Scientist: The target is a SiaC family regulatory phosphoprotein domain-containing protein from Cytophagales.
Target: MTQSFVSYPGPAYPQVAIDLNASNFTLQGDSFMLLADEFYGQLTQKLRTLLNSPQLKPPLHCHFDLDYYDTKSFKCIYNILSMLQGSGKKIEVHWKIHFQDYASLETAIDLQGDFPGLNFVFD
Starting antibody Fv, each chain numbered sequentially: VH: QVQLQQSGAELARPGASVKLSCKATGYTFTRQSMQWVKQRPGQGMEWIGAILPEFGLTRYTQKFKGKATLTADKSSSTAFMQLRSLASEDSAVYYCARLLLTPKLQALDYWGQGTTLTVSS VL: QAVVTQESALTTSPGETVTLTCRSSTGAVTTSNYANWVQEKPDHLFTGLIGGTSNRVPGVPARFSGSLIGDKAALTITGAQTEDEAIYFCALWYNEHFVFGGGTKLTVL

Modelled complex:
């Protein structure tokens, strides 16, 4: 059973896909919306529902395929990672690295260190 | 001081494989990506790919996918490139180069001395 | 598929200012191309000069500067010296890979 997150319009919002049957979540594109708390708050609740589903087949694969994200979006995503780690479920986090971007590399190192309970796979 | 020391010249037959090495000293090997570049006479320079040793993560130009495999050994601070199914067009000088990545700089700053590969029938 | 084009050769004299250019077949060069300039001297001696469009590698003389001029990346040598005689390559980043130009042979007479 595939469950889709309703996309917000415009280039500032990433695409969201949630597929319960594949135990898969994908966030793709750019994130620089003004109302980040609203968007990511709704996403967090959808992810809580996914994590509590008896049909979920661990590990949950979470893909963060982001090209650009602003500071506010990153804070929201950081909180989602904290929630995923705190769930006690097996979580595999796929995180995109941009080879020419110093901040991208440093973020990847920091996330792996900050969330030892999550299994990071960098792309 | 940063130094990239490449392995010595190689002679190979068509169809064989070869593994070239690049030993890095003078910096934190795992935090900077290592690039590989092919130079043939009259053909200029071709970027083959890069490896980020921290995560074993690689990038390749499409032409070299399936031809080149990049690896790194963190304990010896050594990057490797394996070339397979060698043909005459693989005869070239191959360089490793560091990409220095800081908040202000993204530069191919230090280069190895090059390894000459000759593929002969 | 992108092609990076440089002047094949340029001649200058000591003390003169010379500008080398680097053009992309896909459109205007931007800072997202992270333009690099690399010097090759005899005996296959490669040295990085500029990265990220305009940032000088530590230890590179101040006479070397990088910029965007029009749709191109540029390397400017202000007050060229005889030891600047070399081949200069640019490299442009296209999301996941570099593409090198053909190199400019700079002669300093």
């Amino acid at each position: 059973m595939t469950q889709s997150f309703v996309s917000y319009p415009g280039p500032a919002y990433p695409q969201v896909a949630i597929d319960l049957n594949a135990s898969n979540f994908t966030l793709q594109g750019d994130s620089f919306m003004l109302l980040a708390d609203e968007f990511y708050g709704q996403l967090t609740q959808k992810l809580r529902t996914l994590l509590n589903s008896p049909q979920l087949k661990p590990p949950l694969h979470c893909h963060f395929d982001l090209d650009y994200y602003d500071t506010k979006s990153f804070k929201c995503i950081y909180n989602i990672l904290s929630m995923l780690q705190g769930s006690g479920k097996k979580i595999e986090v796929h995180w995109k690295i941009h080879f020419q971007d110093y901040a991208s590399l440093e973020t990847a190192i920091d996330l792996q260190g900050d969330f030892p309970g999550l299994n990071f796979v960098f792309d | 001081q940063v130094q990239l020391q490449q392995s010595g010249a190689e002679l190979a037959r068509p169809g064989a494989s070869v593994k070239l090495s690049c030993k890095a000293t003078g910096y934190t090997f795992t935090r900077q990506s290592m690039q590989w570049v092919k130079q043939r006479p009259g053909q200029g320079m071709e970027w083959i790919g890069a490896i980020l040793p921290e995560f074993g993560l690689t990038r390749y130009t499409q032409k070299f996918k399936g031809k080149a495999t990049l690896t790194a050994d963190k304990s010896s601070s050594t990057a490797f490139m394996q070339l397979r199914s060698l043909a005459s067009e693989d005869s070239a000088v191959y360089y490793c180069a560091r990409l220095l990545l800081t908040p202000k700089l993204q530069a191919l700053d230090y280069w190895g001395q090059g390894t000459t590969l000759t593929v002969s029938s | 598929q992108a092609v990076v084009t440089q002047e094949s050769a340029l001649t200058t004299s000591p003390g003169e200012t010379v500008t080398l250019t680097c053009r992309s077949s896909t459109g205007a060069v931007t800072t997202s191309n992270y333009a690099n300039w690399v010097q090759e001297k005899p005996d296959h001696l490669f040295t990085g000069l500029i990265g990220g469009t305009s940032n000088r590698v530590p230890g590179v003389p101040a006479r070397f500067s990088g910029s965007l001029i029009g749709d191109k990346a540029a390397l400017t040598i202000t007050g060229a010296q005889t030891e600047d005689e070399a081949i200069y390559f640019c490299a442009l980043w296209y999301n996941e890979h570099f593409v090198f130009g053909g190199g400019t042979k700079l002669t300093v007479l």
The structures and the binding outcomes alike are computed: each judgement comes from a predicted complex and the score of its interface, not from a measurement. First mutant: VH F55P/P103L, in CDR-H2 and CDR-H3. How does it compare with the starting design?

Colleague: It is expected to be a much weaker binder, so the starting design remains the parent sequence. There, VH F55 sits against the target's I97, A108, I109 and F122, while VH P103 touches the target's Y102. The mutant's pose is too uncertain to read new contacts from. Proline is smaller than phenylalanine and not aromatic, so it probably fills that greasy patch poorly, but the pair doesn't isolate either swap.

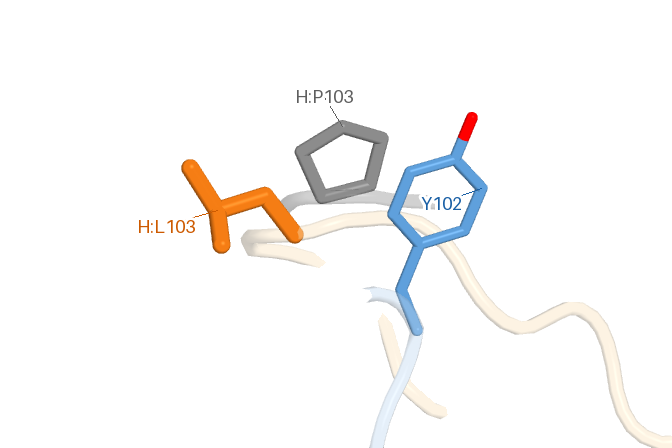
VH P103L modelled on the parent's pose near the target's Y102, with the old side chain in gray, the new one in orange and the target in blue. Each close-up shows one of several predicted models, with close polar atoms joined by dashes; the text counts only contacts that most of the models share.

Scientist: Next, two neighbours in CDR-H2: VH I51W/L52F.

Colleague: This mutant is far inferior by the score, and the parent sequence stands. VH L52 rests on the target's F99, and VH I51 only grazes the same residue. Again the model settles on no reliable pose. Both replacements are bulkier, so crowding around F99 is a plausible reason, though not one the contacts can confirm.

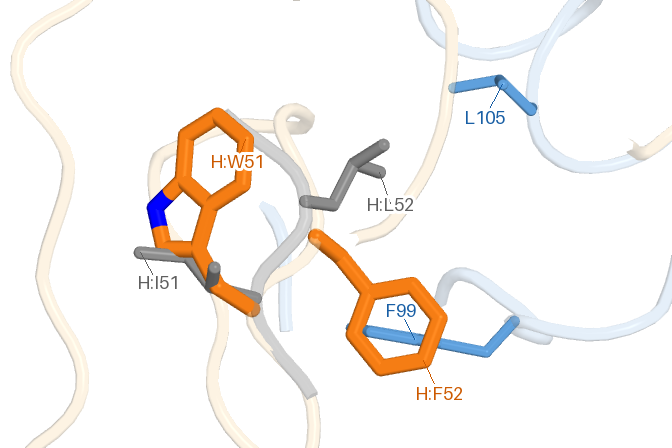
VH I51W and L52F modelled on the parent's pose, with the target's F99 and L105.

Scientist: VH F55L/P103I returns to two positions we've seen. What happens with these side chains?

Colleague: The modelled interface deteriorates, clearly but less drastically, and the parent sequence is unchanged. L55 keeps the target's I109 and F122 but loses I97 and A108, perhaps because leucine is smaller than phenylalanine. I103 still touches Y102. Elsewhere, VH R31 gains a salt bridge with the target's E106 and VH E54 a contact with I109, while VH L52 loses F99 and VH L101 loses D101. The gains evidently don't compensate.

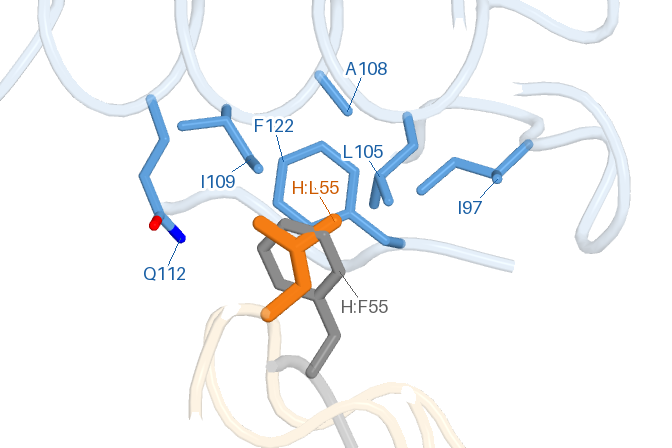
VH F55L beside the target's I97, L105, A108, I109, Q112 and F122.

Scientist: Now one swap in each chain: VH Q106N in CDR-H3 with VL F98Y in CDR-L3.

Colleague: This one outperforms the parent sequence in silico and becomes the new parent. VH Q106 made only slight contact with the target's Q100; N106 hydrogen-bonds to both its backbone and its side chain. VL F98 already lay against Q100, and Y98 keeps that contact while adding a hydrogen bond. Polar groups facing a polar glutamine are a likely reason, but the swaps arrive together, so neither can claim the gain.

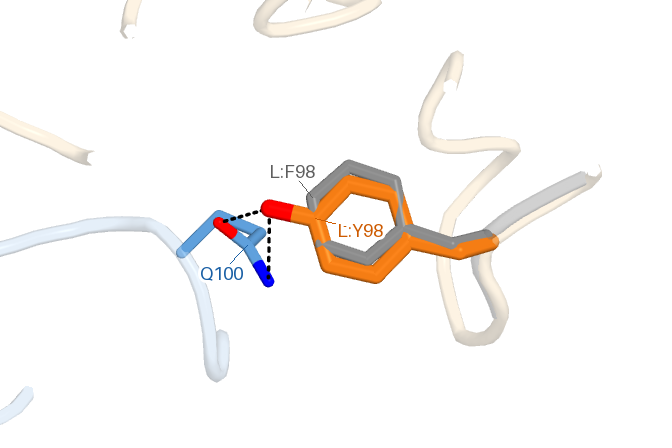
VL F98Y beside the target's Q100.

Scientist: On that parent, VH L52N/F55L, both in CDR-H2?

Colleague: Binding is predicted to weaken sharply, so the parent sequence stays. N52 still touches the target's F99 but loses L105, and L55 keeps A108, I109 and F122 but loses I97. VH L57 also loses D123, while VH L101 picks up L105. Putting a polar side chain at 52 and a smaller one at 55 probably costs nonpolar contact, in shares we can't separate.

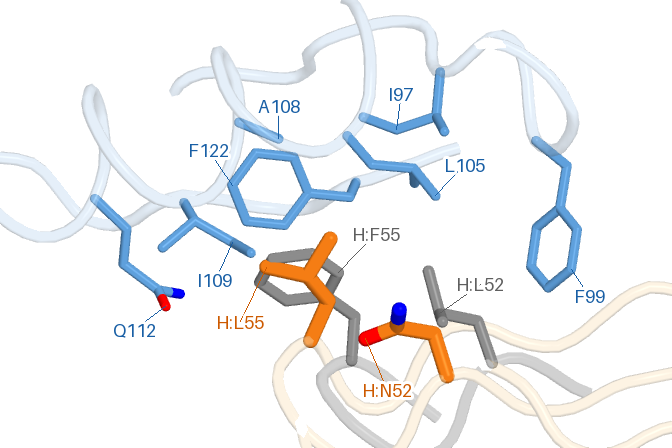
VH L52N and F55L with the target's I97, F99, L105, A108, I109, Q112 and F122.

Scientist: VH R31V/T102V puts valine in CDR-H1 and CDR-H3. Does the target accept it?

Colleague: Not well: the mutant underperforms in silico, and the parent sequence is kept. VH R31 lies along the target's I109, whereas V31 merely brushes L105 and I109. VH T102 has only a marginal contact with the target's Y102, and V102 is no different. The shorter side chain at 31 is the likelier cause, though the pairing leaves that unproven.

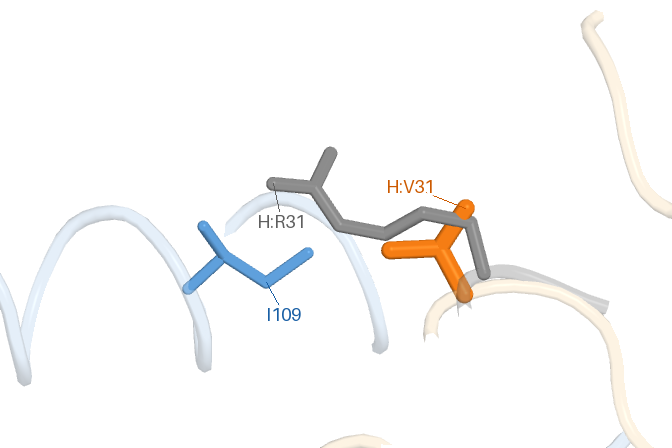
VH R31V beside the target's I109.

Scientist: And two larger changes in CDR-H3, VH L101M/P103W?

Colleague: That mutant is inferior by the score, and the parent sequence holds. M101 keeps the target's Q100 and Y102, trades D101 for L105, and W103 still meets Y102. With so much contact preserved, the listed contacts don't really explain the drop.

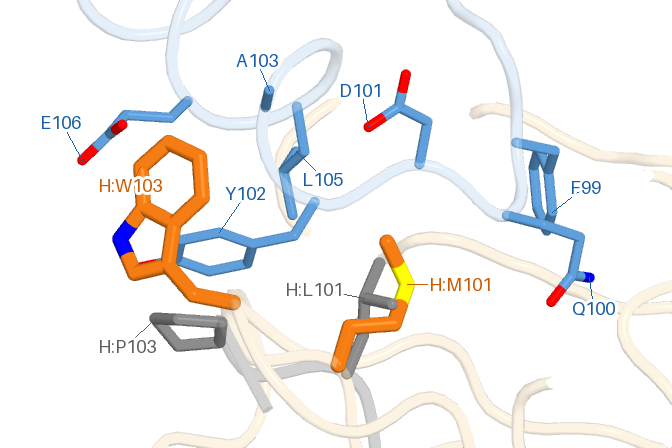
VH L101M and P103W with the target's F99, Q100, D101, Y102, A103, L105 and E106.

Scientist: What about acid in both chains, VH R31E/VL T31E?

Colleague: It is expected to be a far weaker binder, so nothing carries forward. VH E31 gives up the target's I109 for a slight touch on L105, and VH S33 loses F99. VL residue 31 has no steady target contact before or after. A negative charge at VH 31 probably suits this area badly, since the target's E106 is also acidic.

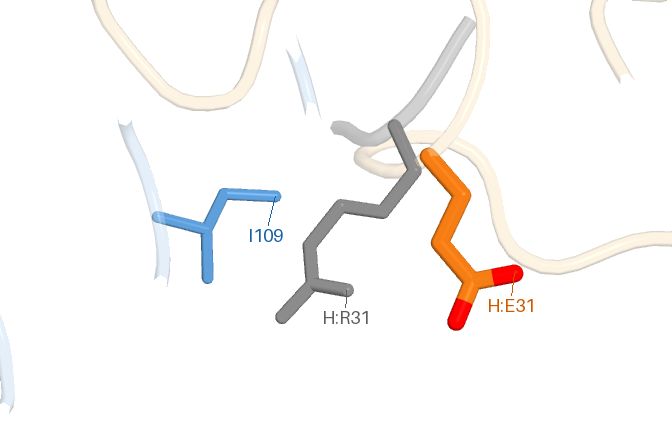
VH R31E beside the target's I109.

Scientist: VH E54L/L99G pairs CDR-H2 with CDR-H3. How does it fare?

Colleague: The modelled interface improves, and this mutant becomes the parent sequence. VH E54 had no steady target contact; L54 now sits against the target's I109, a sensible match of nonpolar side chains. VH L99 made only faint contact with F99 and Q100, and G99 makes none. The new contact favors L54, but only the pair was scored.

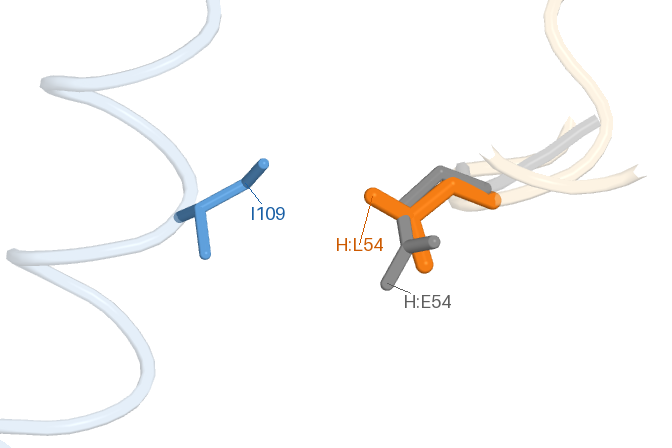
VH E54L beside the target's I109.

Scientist: On the new parent, VH R59K/VL Y98I?

Colleague: Binding is predicted to weaken, and the parent sequence stays. K59 keeps R59's hydrogen bonds to the backbone of the target's I97 and D123, and its contact with F99. VL I98, however, loses both the hydrogen bond and the contact Y98 had with Q100. VH N106 also loses its bond to the Q100 side chain, VH R31 loses I109 and VH F55 loses L105. VH L101 gains L105, and the backbone of VL N95 bonds to Q100. Isoleucine can't hydrogen-bond through its side chain, which may explain part of the loss.

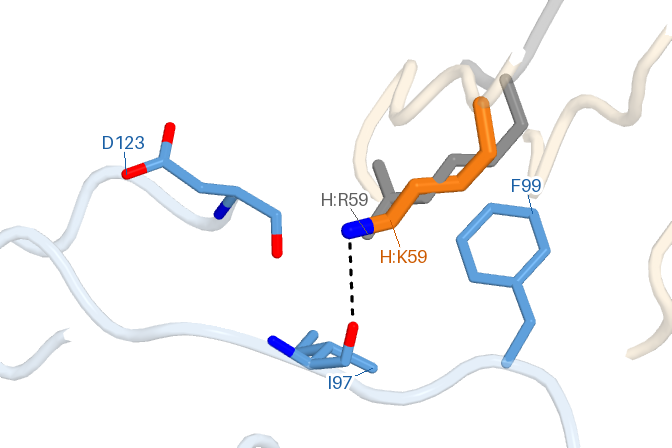
VH R59K with the target's I97, F99 and D123.

Scientist: VH R31N/L57Y, in CDR-H1 and CDR-H2?

Colleague: The modelled interface deteriorates badly, so the parent sequence is retained. There, VH R31 pairs with the target's E106 and covers I109; N31 only skims L105. Y57 keeps I97, F99 and D123, yet nearby VH L52 loses F99, VH F55 loses I97 and VH R59 loses its bond to I97's backbone. VH Q35 gains F99. Losing the positive charge opposite E106 is a reasonable suspect, with Y57's share unknown.

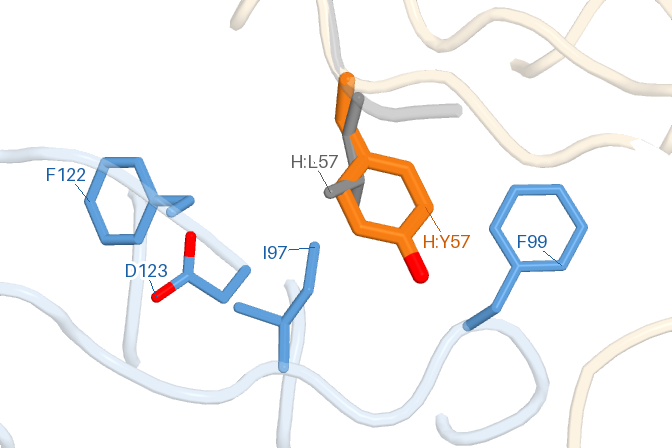
VH L57Y with the target's I97, F99, F122 and D123.

Scientist: Then VH T102Y/VL W93Q?

Colleague: By the score it is much inferior, and the parent sequence remains. VL W93 spans the target's F99 and Q100; Q93 reaches only Q100. VL E96 gains contact with F99 and a hydrogen bond to its backbone, but VH N106 and VL Y98 lose their bonds to Q100. VH Y102 loses T102's slight touch on the target's Y102. Replacing a broad aromatic side chain with a smaller polar one probably hurts beside F99.

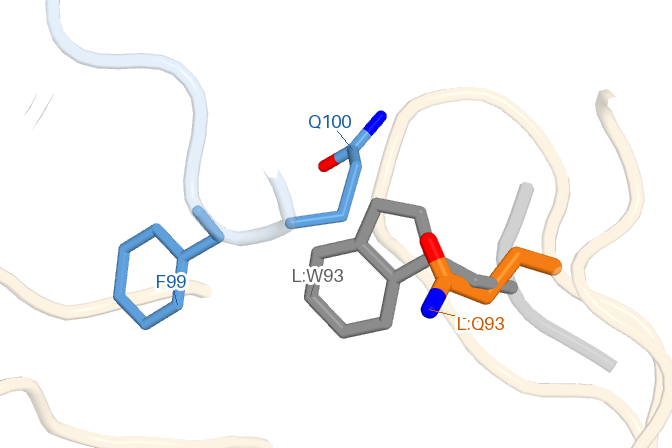
VL W93Q with the target's F99 and Q100.

Scientist: Charge in both chains again: VH P103D/VL Y98K?

Colleague: The score is essentially level, so the parent sequence is kept. D103 still contacts the target's Y102, while K98 barely reaches Q100 and loses Y98's hydrogen bond. The contacts alone would suggest a loss, and they don't show what offsets it.

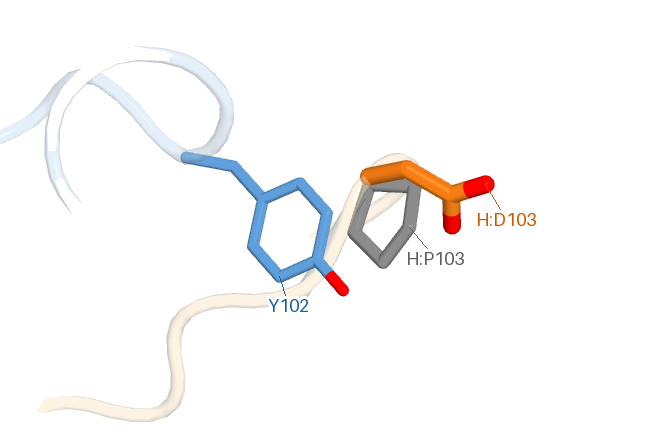
VH P103D beside the target's Y102.

Scientist: And VH L52V/L101S?

Colleague: It underperforms by a wide margin, leaving the parent sequence in place. V52 keeps the target's F99. S101 loses Q100 and has only weak contact with Y102 and L105, while VH F55 loses L105 and VH N106 its bond to the Q100 side chain. Serine is small and polar, so it probably replaces leucine poorly here.

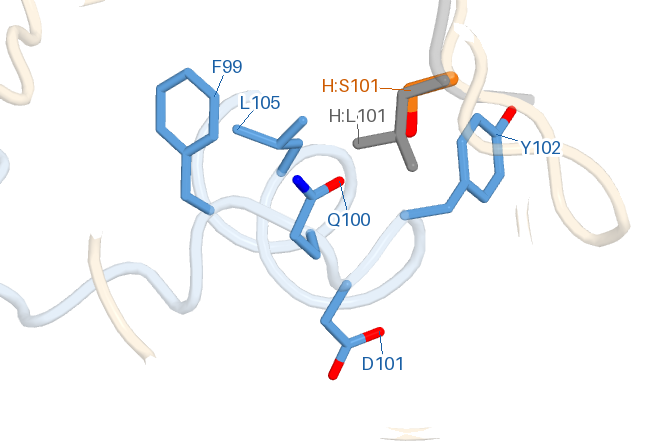
VH L101S with the target's F99, Q100, D101, Y102 and L105.

Scientist: Which sequence does that leave?

Colleague: The parent carrying VH E54L/L99G/Q106N and VL F98Y, predicted to be far superior to the starting design.
Final design: VH: QVQLQQSGAELARPGASVKLSCKATGYTFTRQSMQWVKQRPGQGMEWIGAILPLFGLTRYTQKFKGKATLTADKSSSTAFMQLRSLASEDSAVYYCARGLLTPKLNALDYWGQGTTLTVSS VL: QAVVTQESALTTSPGETVTLTCRSSTGAVTTSNYANWVQEKPDHLFTGLIGGTSNRVPGVPARFSGSLIGDKAALTITGAQTEDEAIYFCALWYNEHYVFGGGTKLTVL

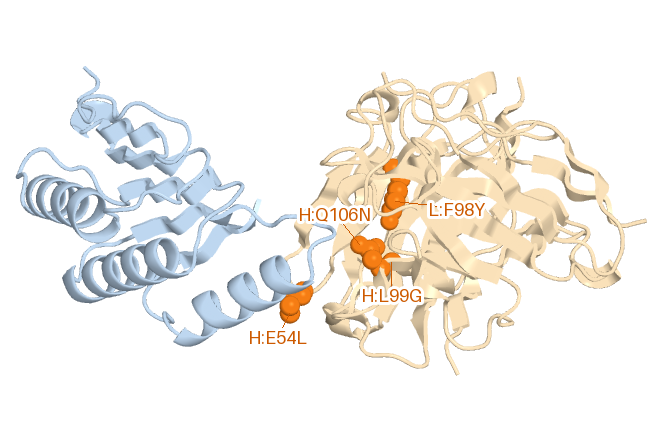
The whole final complex, with the target in pale blue, the binder in pale orange and the changed side chains as orange spheres.

Scientist: So what does this target want from a binder?

Colleague: The predictions favor a nonpolar CDR-H2 against the target's I97, F99, I109 and F122. Keep F55, since both proline and leucine appear only in weaker mutants, and keep L52, where phenylalanine, asparagine and valine all do. L54 looks useful over I109.

At VH 31, keep arginine, which can pair with E106; valine, asparagine and especially acidic glutamate are best avoided. At VH 101, leucine is favored over methionine or serine, and at VL 93, tryptophan over glutamine.

Around Q100, choose side chains that can hydrogen-bond, such as VH N106 and VL Y98. Y98 may not be essential, given the level result with lysine. VH 103 is unsettled: aspartate matches proline in that same pair, while leucine, isoleucine and tryptophan all sit in weaker ones. Every mutant here joins two swaps, so these are leanings about positions, not proof for any single residue.